A small domain poses an awkward chemical problem: its greasy side chains sit close to charged ones, and a binder must cover the former without leaving the latter buried and unpaired. Here the target is an HMA domain-containing protein from Flavobacteriaceae, and the binder is a 119-residue nanobody.

Target sequence: MKQQIARIQVQNNFCERCKSSIQTKLTKIRDVSNVRLYPKESLVVFNFFRANELSDVLNALTEMGYPEEGERINRDTLLRSKWCMC

Starting nanobody: QLQLVESGGGLVQPGGSLRLSCEASGFPFSLGNHYWYRQAPGKQRELVAFIYSDGHTLYADSVKGRFTISRDNAKNTVYLQMNSLRPEDTAIYYCVTEPEEGGLYRRYWGKGTPVTVSS

Computed backbone of the complex, before any changes:
Amino acid sequence: MKQQIARIQVQNNFCERCKSSIQTKLTKIRDVSNVRLYPKESLVVFNFFRANELSDVLNALTEMGYPEEGERINRDTLLRSKWCMC
Amino acid sequence: QLQLVESGGGLVQPGGSLRLSCEASGFPFSLGNHYWYRQAPGKQRELVAFIYSDGHTLYADSVKGRFTISRDNAKNTVYLQMNSLRPEDTAIYYCVTEPEEGGLYRRYWGKGTPVTVSS
């Protein structure tokens, strides 16, 4: 399988502390690697192989309170997300 | 302005077929990466199919062999051909586009087209 790169800009900014939480969460997802986080750009970058991994990352980000920029999401889903204390 | 308009959704019997279309405007279509997502009520979203600017494709395991993503650069349109539809394919299907602009990326979402598979 050929390795792919995703570059996801998220709606909410994250600080250096939240960066660590996001890193930990995403690196546990099977077949997701090279996770790089850029707080100033609100940007999440990672490598994946299949559409399934991309879905898993995006859903994890939304659950943590970082839905992708431009995504229309359920308000209740956003309110249930856990927040890092910045 | 970048715009995405999905169409082709509707009600269909199990085993049937639908073809979704996503007409894009406001960016260099042939340079973009294009995606179909779906989200069923009470479920997390799922990336269904992906077509890169170089033409290669990825599919979710749940649809592989049944769905085909394609594009027509002359019409600025991305298609999702859905065959052998099942009740579990019922969802709102979203067209998503990532214009490839060296250095900075952002993905743009359409408003979705509903698909219901029910007897």
């Amino acid at each position: 399988m050929k390795q792919q790169i995703a570059r996801i800009q998220v709606q909410n900014n994250f600080c250096e502390r939240c960066k660590s939480s996001i890193q930990t969460k995403l690196t546990k997802i099977r077949d997701v690697s090279n996770v790089r986080l850029y707080p100033k750009e609100s940007l999440v970058v990672f490598n994946f192989f299949r559409a399934n991994e991309l879905s898993d990352v995006l859903n994890a980000l939304t659950e943590m309170g970082y839905p992708e920029e431009g995504e229309r999401i359920n308000r209740d889903t956003l309110l249930r997300s856990k927040w890092c204390m910045c | 302005q970048l715009q995405l308009v999905e169409s082709g959704g509707g009600l269909v019997q199990p085993g049937g077929s639908l073809r979704l279309s996503c007409e894009a405007s406001g960016f260099p279509f042939s340079l973009g990466n294009h995606y179909w997502y779906r989200q069923a009520p009470g479920k997390q979203r799922e990336l269904v199919a992906f077509i890169y600017s170089d033409g290669h494709t990825l599919y979710a395991d749940s649809v592989k062999g049944r769905f085909t993503i394609s594009r027509d650069n002359a019409k600025n349109t991305v298609y999702l051909q859905m065959n052998s539809l099942r009740p579990e394919d019922t969802a709102i299907y979203y067209c998503v586009t990532e214009p490839e602009e060296g250095g900075l990326y952002r993905r743009y979402w359409g408003k979705g087209t509903p698909v219901t598979v029910s007897s």

Every structure and every verdict on binding is computed, not measured. Numbering runs sequentially along each chain, without an antibody scheme. Each mutant is built from and compared with the parent sequence, meaning the best design so far.

Problem: Does L58V+R107Y, in the binder's CDR2 and CDR3 loops, bring about stronger predicted binding than the starting sequence has?

Solution: No, predicted binding weakens. Neither nanobody can be placed reliably on the target, so contacts cannot explain the difference.

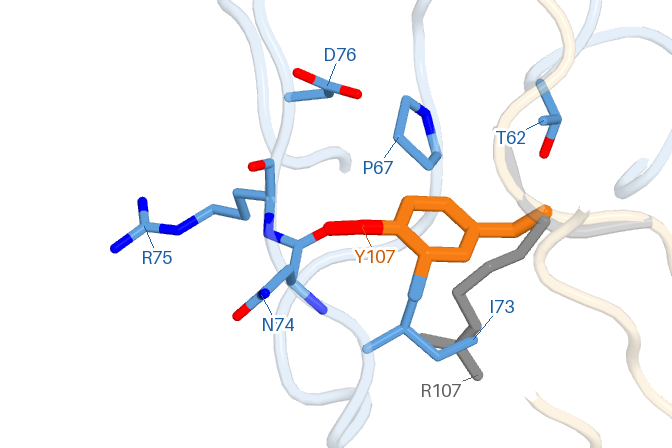
R107Y near target T62, I73 and R75, with the old binder laid onto the new pose, the old side chain gray, the new one orange and target residues blue. Each close-up shows one of several predicted models, with close polar atoms joined by dashes; the text follows the consensus of the predictions, so the two can differ.

Problem: What would you expect P28T+L58V+P99I+R107N, spanning all three CDRs, to do to binding?

Solution: Weaken it, the prediction says. The binder's position remains uncertain, and no single change can be blamed.

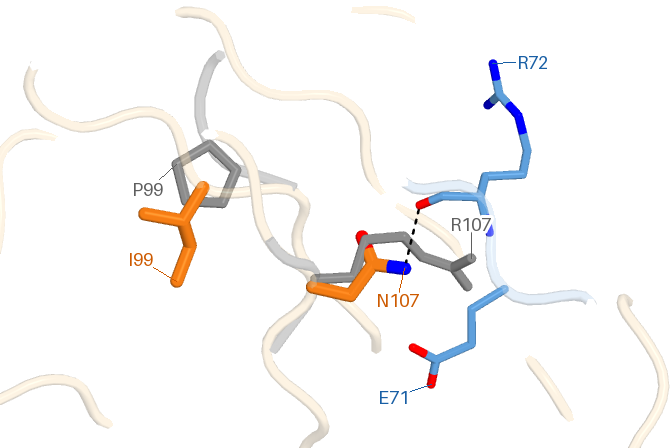
R107N and P99I near target E71 and R72, with the old binder laid onto the new pose.

Problem: Better, worse or tie: which tag fits F50L in CDR2?

Solution: Better, as predicted binding goes, and this becomes the parent sequence. The nanobody now has a well-defined placement, with its L50 grazing target L54. So light a contact does not explain the gain.

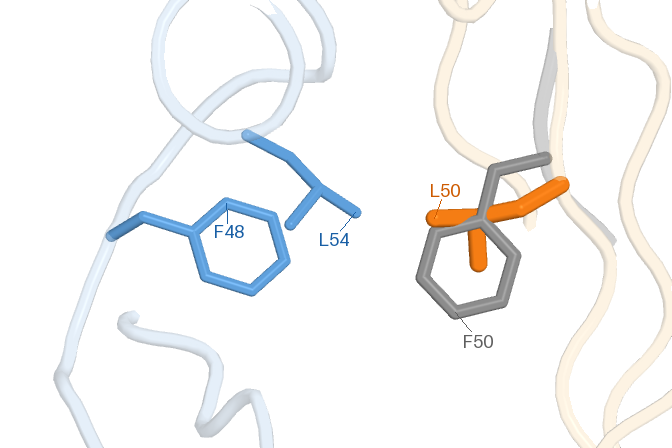
F50L beside target F48 and L54.

Problem: Is the CDR2 mutant H56E a stronger predicted binder than the parent sequence?

Solution: No, about equivalent, so H56 stays. The histidine hydrogen-bonds to target Q4, whereas glutamate rests against target K2 and forms a salt bridge with it. One polar interaction seems to pay for the other.

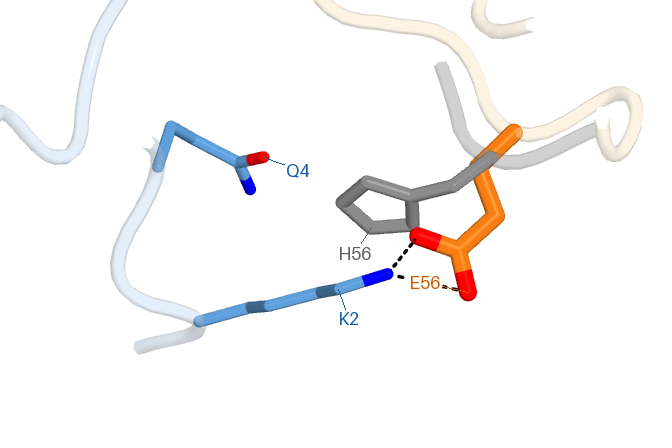
H56E beside target K2 and Q4.

Problem: Does L58N in CDR2 strengthen predicted binding?

Solution: No, it weakens. Binder L58 lies against target Q4 and F48, both on strands, and with asparagine the placement becomes uncertain. In this parent sequence, a polar amide appears to be a poor substitute for leucine against an aromatic ring.

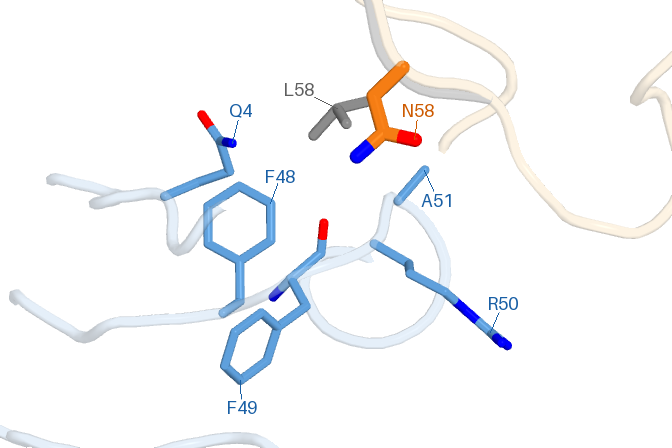
L58N laid onto the earlier pose, near target Q4, F48 and A51.

Problem: What should L58I do to binding, if anything?

Solution: It is predicted to weaken it. Isoleucine is as greasy as leucine, yet the model no longer settles on an arrangement. Branching closer to the backbone may spoil the fit against target Q4 and F48.

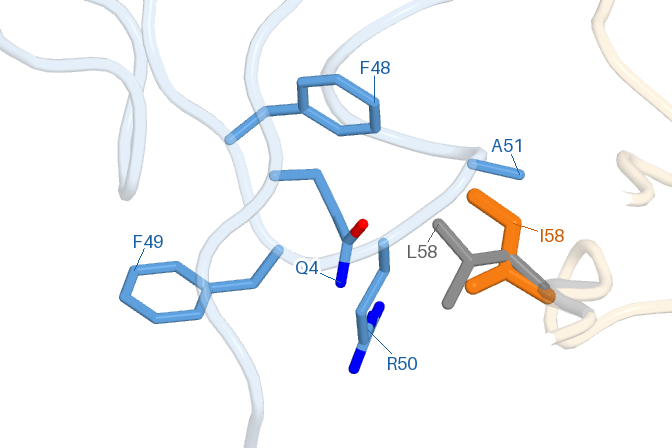
L58I laid onto the earlier pose, near target Q4, F48 and R50.

Problem: Is L58G better, worse or a tie?

Solution: Far worse in the prediction. Glycine removes the side chain that meets target Q4 and F48, and no reliable placement remains. Added backbone flexibility may compound the lost packing.

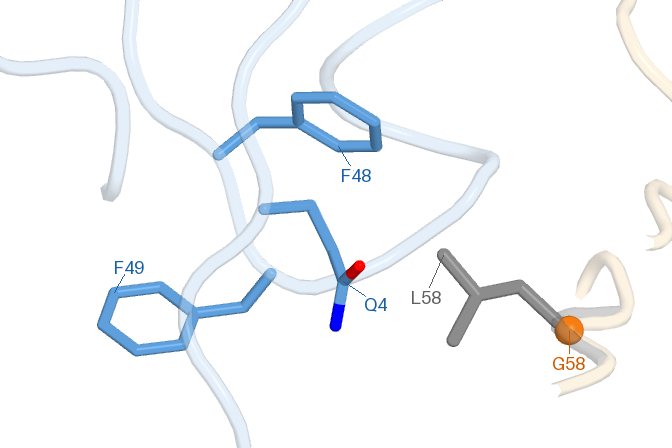
L58G laid onto the earlier pose, near target Q4, F48 and F49.

Problem: Is Y52T+D54L+E98S+R107L, across CDR2 and CDR3, a stronger predicted binder?

Solution: No, weaker. In the parent sequence, Y52 presses against and hydrogen-bonds to target Q4, D54 has no steady partner, E98 brushes target R7, and R107 forms a salt bridge with target E68. The mutant has no dependable placement. Losing Y52 and R107 is a plausible cause, though the changes are not separated.

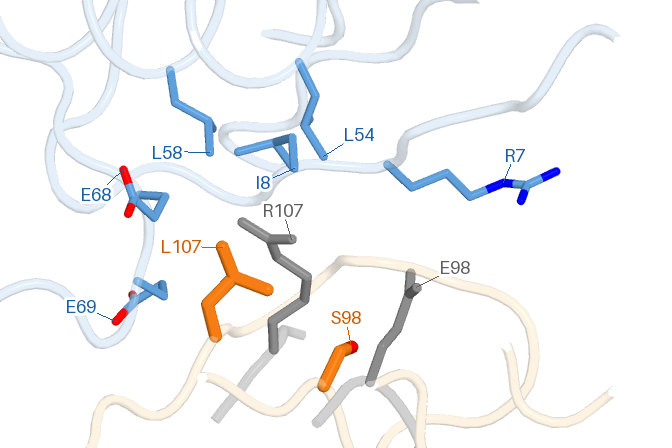
R107L and E98S near target R7, E68 and E69.

Problem: Does H56L in CDR2 bring about stronger predicted binding?

Solution: No, it weakens greatly. Leucine cannot reproduce histidine's hydrogen bond to target Q4, and the complex becomes uncertain. Since glutamate is tolerated, this position seems to need a polar side chain.

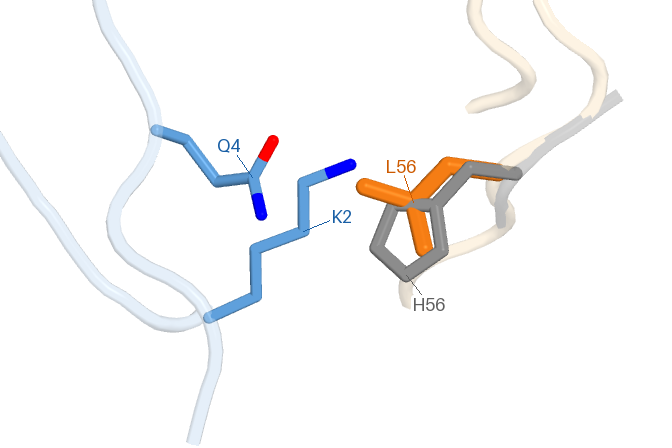
H56L laid onto the earlier pose, near target K2 and Q4.

Problem: What would you expect from R107Q in CDR3?

Solution: Much weaker predicted binding. Binder R107 lies along E68, in a target loop, and pairs with its charge. Glutamine is polar but neutral, and the mutant cannot be placed with confidence, suggesting that this parent sequence depends on the salt bridge.

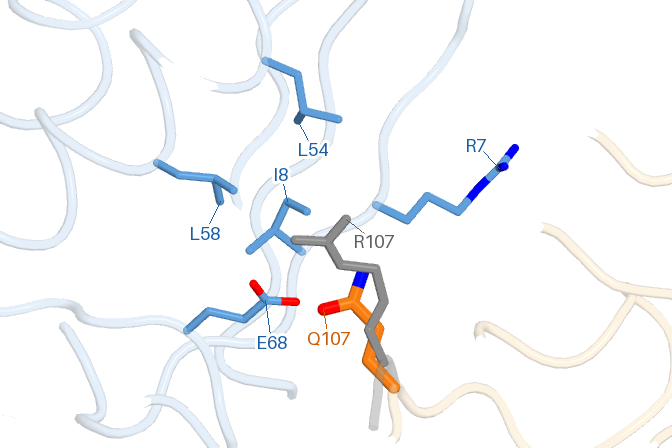
R107Q laid onto the earlier pose, near target R7, I8 and E68.

Problem: How would you tag R107S: better, worse or tie?

Solution: Worse, by a large predicted margin. Short, neutral serine also gives up the salt bridge, and the binding mode is again unclear. Target E68 may be left without a positive partner.

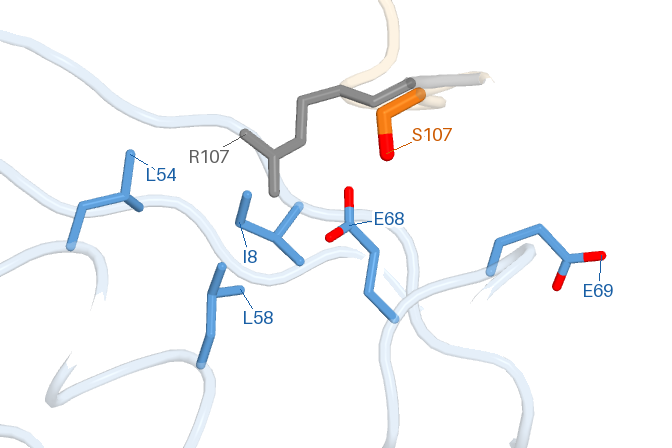
R107S laid onto the earlier pose, near target I8, E68 and E69.

Problem: Is E98R+L104R, both in CDR3, a stronger predicted binder?

Solution: Yes, stronger, and both changes carry forward. Where E98 only brushes target R7, R98 hydrogen-bonds to its backbone. Binder position 104, previously without a steady contact, now grazes target Q9, and binder Y59 gains a backbone-to-backbone hydrogen bond with target A51. Extra positive charge may suit the target's nearby acidic loop, but neither change can take the credit alone.

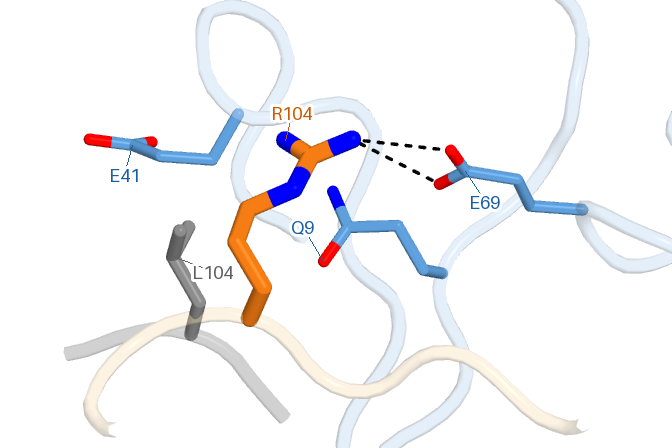
L104R near target Q9, E41 and E69.

Problem: Does L58I+Y59V+R98Y+R106E, in CDR2 and CDR3, improve predicted binding?

Solution: No, it falls sharply. All four replaced residues touch the target: L58 at Q4 and F48, Y59 at A51, R98 at R7, and R106 at E69. The mutant has no trustworthy placement. L58I was unfavorable on its own earlier, and a glutamate beside target E69 could add repulsion.

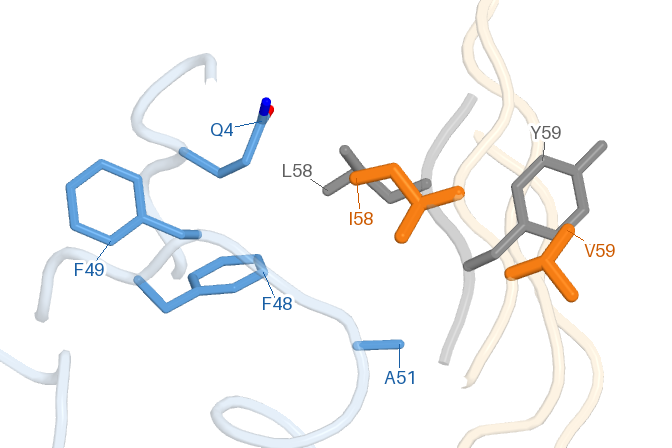
L58I and Y59V near target Q4, F48 and A51.

Problem: What, if anything, should R107A in CDR3 do to binding?

Solution: Strengthen it, according to the prediction, so A107 joins the parent sequence. Alanine gives up the salt bridge but still sits against target E68, and its backbone hydrogen-bonds to that of target E69. Binder R98 now forms the salt bridge with E68, while binder Y59 loses its bond to target A51.

That handover probably explains the contrast with glutamine and serine, which were tried while binder position 98 was still a glutamate and could not step in.

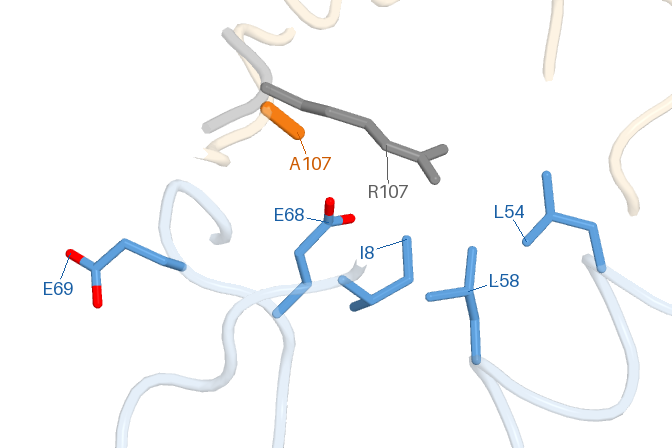
R107A near target I8, E68 and E69.

Problem: Better, worse or tie for L50F+D54S+H56E+L58N, all in CDR2?

Solution: Better in the model, and all four are kept. The restored F50 trades a light touch on target L54 for packing against target F48 and A51. Binder N58 gives up leucine's contacts, hydrogen-bonds to the target backbone at F49 and A51, and leans on target R50. Binder position 54 still has no steady partner, and E56 loses histidine's hydrogen bond, only skimming target K2 and Q4.

L58N was unfavorable alone. Perhaps the larger F50 now covers target F48, freeing the amide to serve the backbone, though CDR3 has also changed since then.

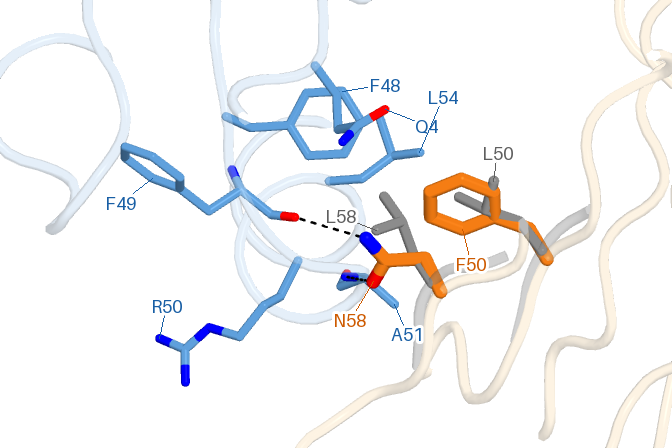
L58N and L50F near target F48, F49, R50 and A51.

Problem: Is the N58L mutant a stronger predicted binder than the parent sequence?

Solution: No, weaker. Leucine returns to target Q4 and F48 but cannot make asparagine's hydrogen bonds. Binder F50 also loses its packing against target F48 and A51, and a new contact between binder R106 and target G70 does not compensate. The preference at binder position 58 has reversed, apparently because its neighbors differ.

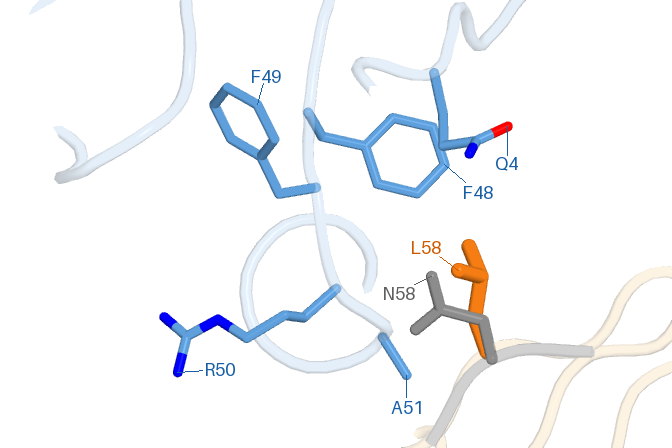
N58L near target Q4, F48, F49 and A51.

Problem: Does Y35S+F50H+N58L+Y105W, spread over the three CDRs, bring about stronger predicted binding?

Solution: No, it weakens. Binder position 35 loses its faint touch on target L54, H50 holds none of phenylalanine's contacts, and L58 again swaps hydrogen bonds for packing. Binder Y105 rests on target R7 and L43, whereas W105 only grazes target Q9 and E69. Binder D61 and R106 gain contacts with target N52 and G70 respectively, but the combined losses seem to outweigh them.

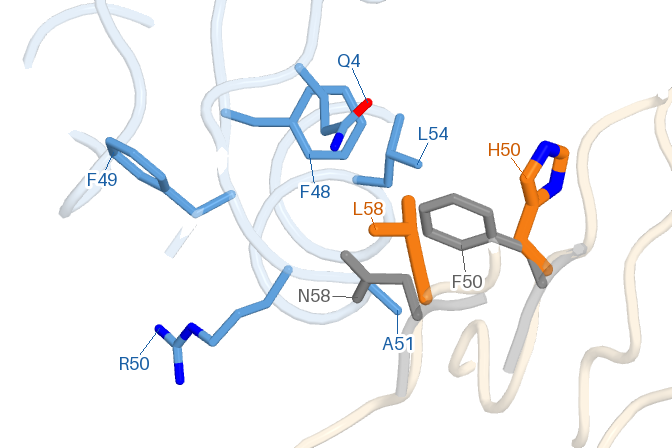
N58L and F50H near target F48, A51 and L54.

The best design overall carries D54S+H56E+L58N+E98R+L104R+R107A, with position 50 back at phenylalanine. It has a confidently modelled interface and is predicted to bind far better than the start.

Final nanobody: QLQLVESGGGLVQPGGSLRLSCEASGFPFSLGNHYWYRQAPGKQRELVAFIYSSGETNYADSVKGRFTISRDNAKNTVYLQMNSLRPEDTAIYYCVTRPEEGGRYRAYWGKGTPVTVSS

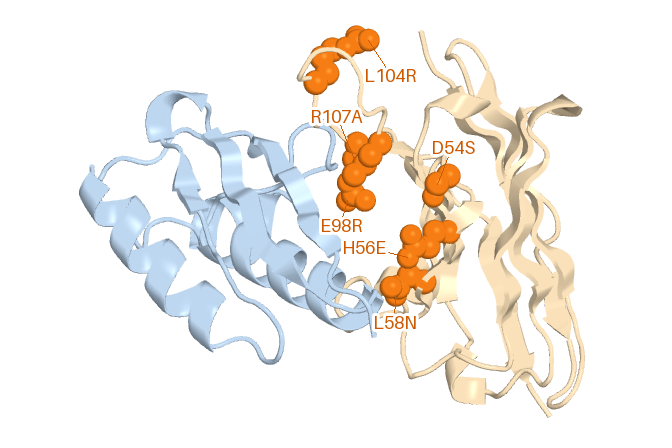
The whole final complex, with the target pale blue, the binder pale orange and side chains that differ from the start as orange spheres.

What does this target want? In CDR2, the predictions favor aromatic F50 against target F48 and A51, together with an amide at binder position 58 that hydrogen-bonds to the target backbone. Binder Y52 engages target Q4, with a polar residue preferred at nearby position 56. In CDR3, they favor a positive partner for target E68. Once R98 supplies it, small A107 can pair with the backbone of target E69, alongside binder R106, while aromatic Y105 covers target R7 and L43.

The framework also contributes, though no mutant tests it. Binder Y37 and L47 cover the target's helical A51, L54 and L58, binder Q44 hydrogen-bonds to target E63, and binder D61 pairs with target R50.

The predictions discourage leaving target E68 unpaired, putting leucine at binder position 56, or using glycine or isoleucine at 58. They also favor choosing binder positions 50 and 58 together, and likewise 98 and 107, since a side chain's value appears to depend on what its neighbors already provide.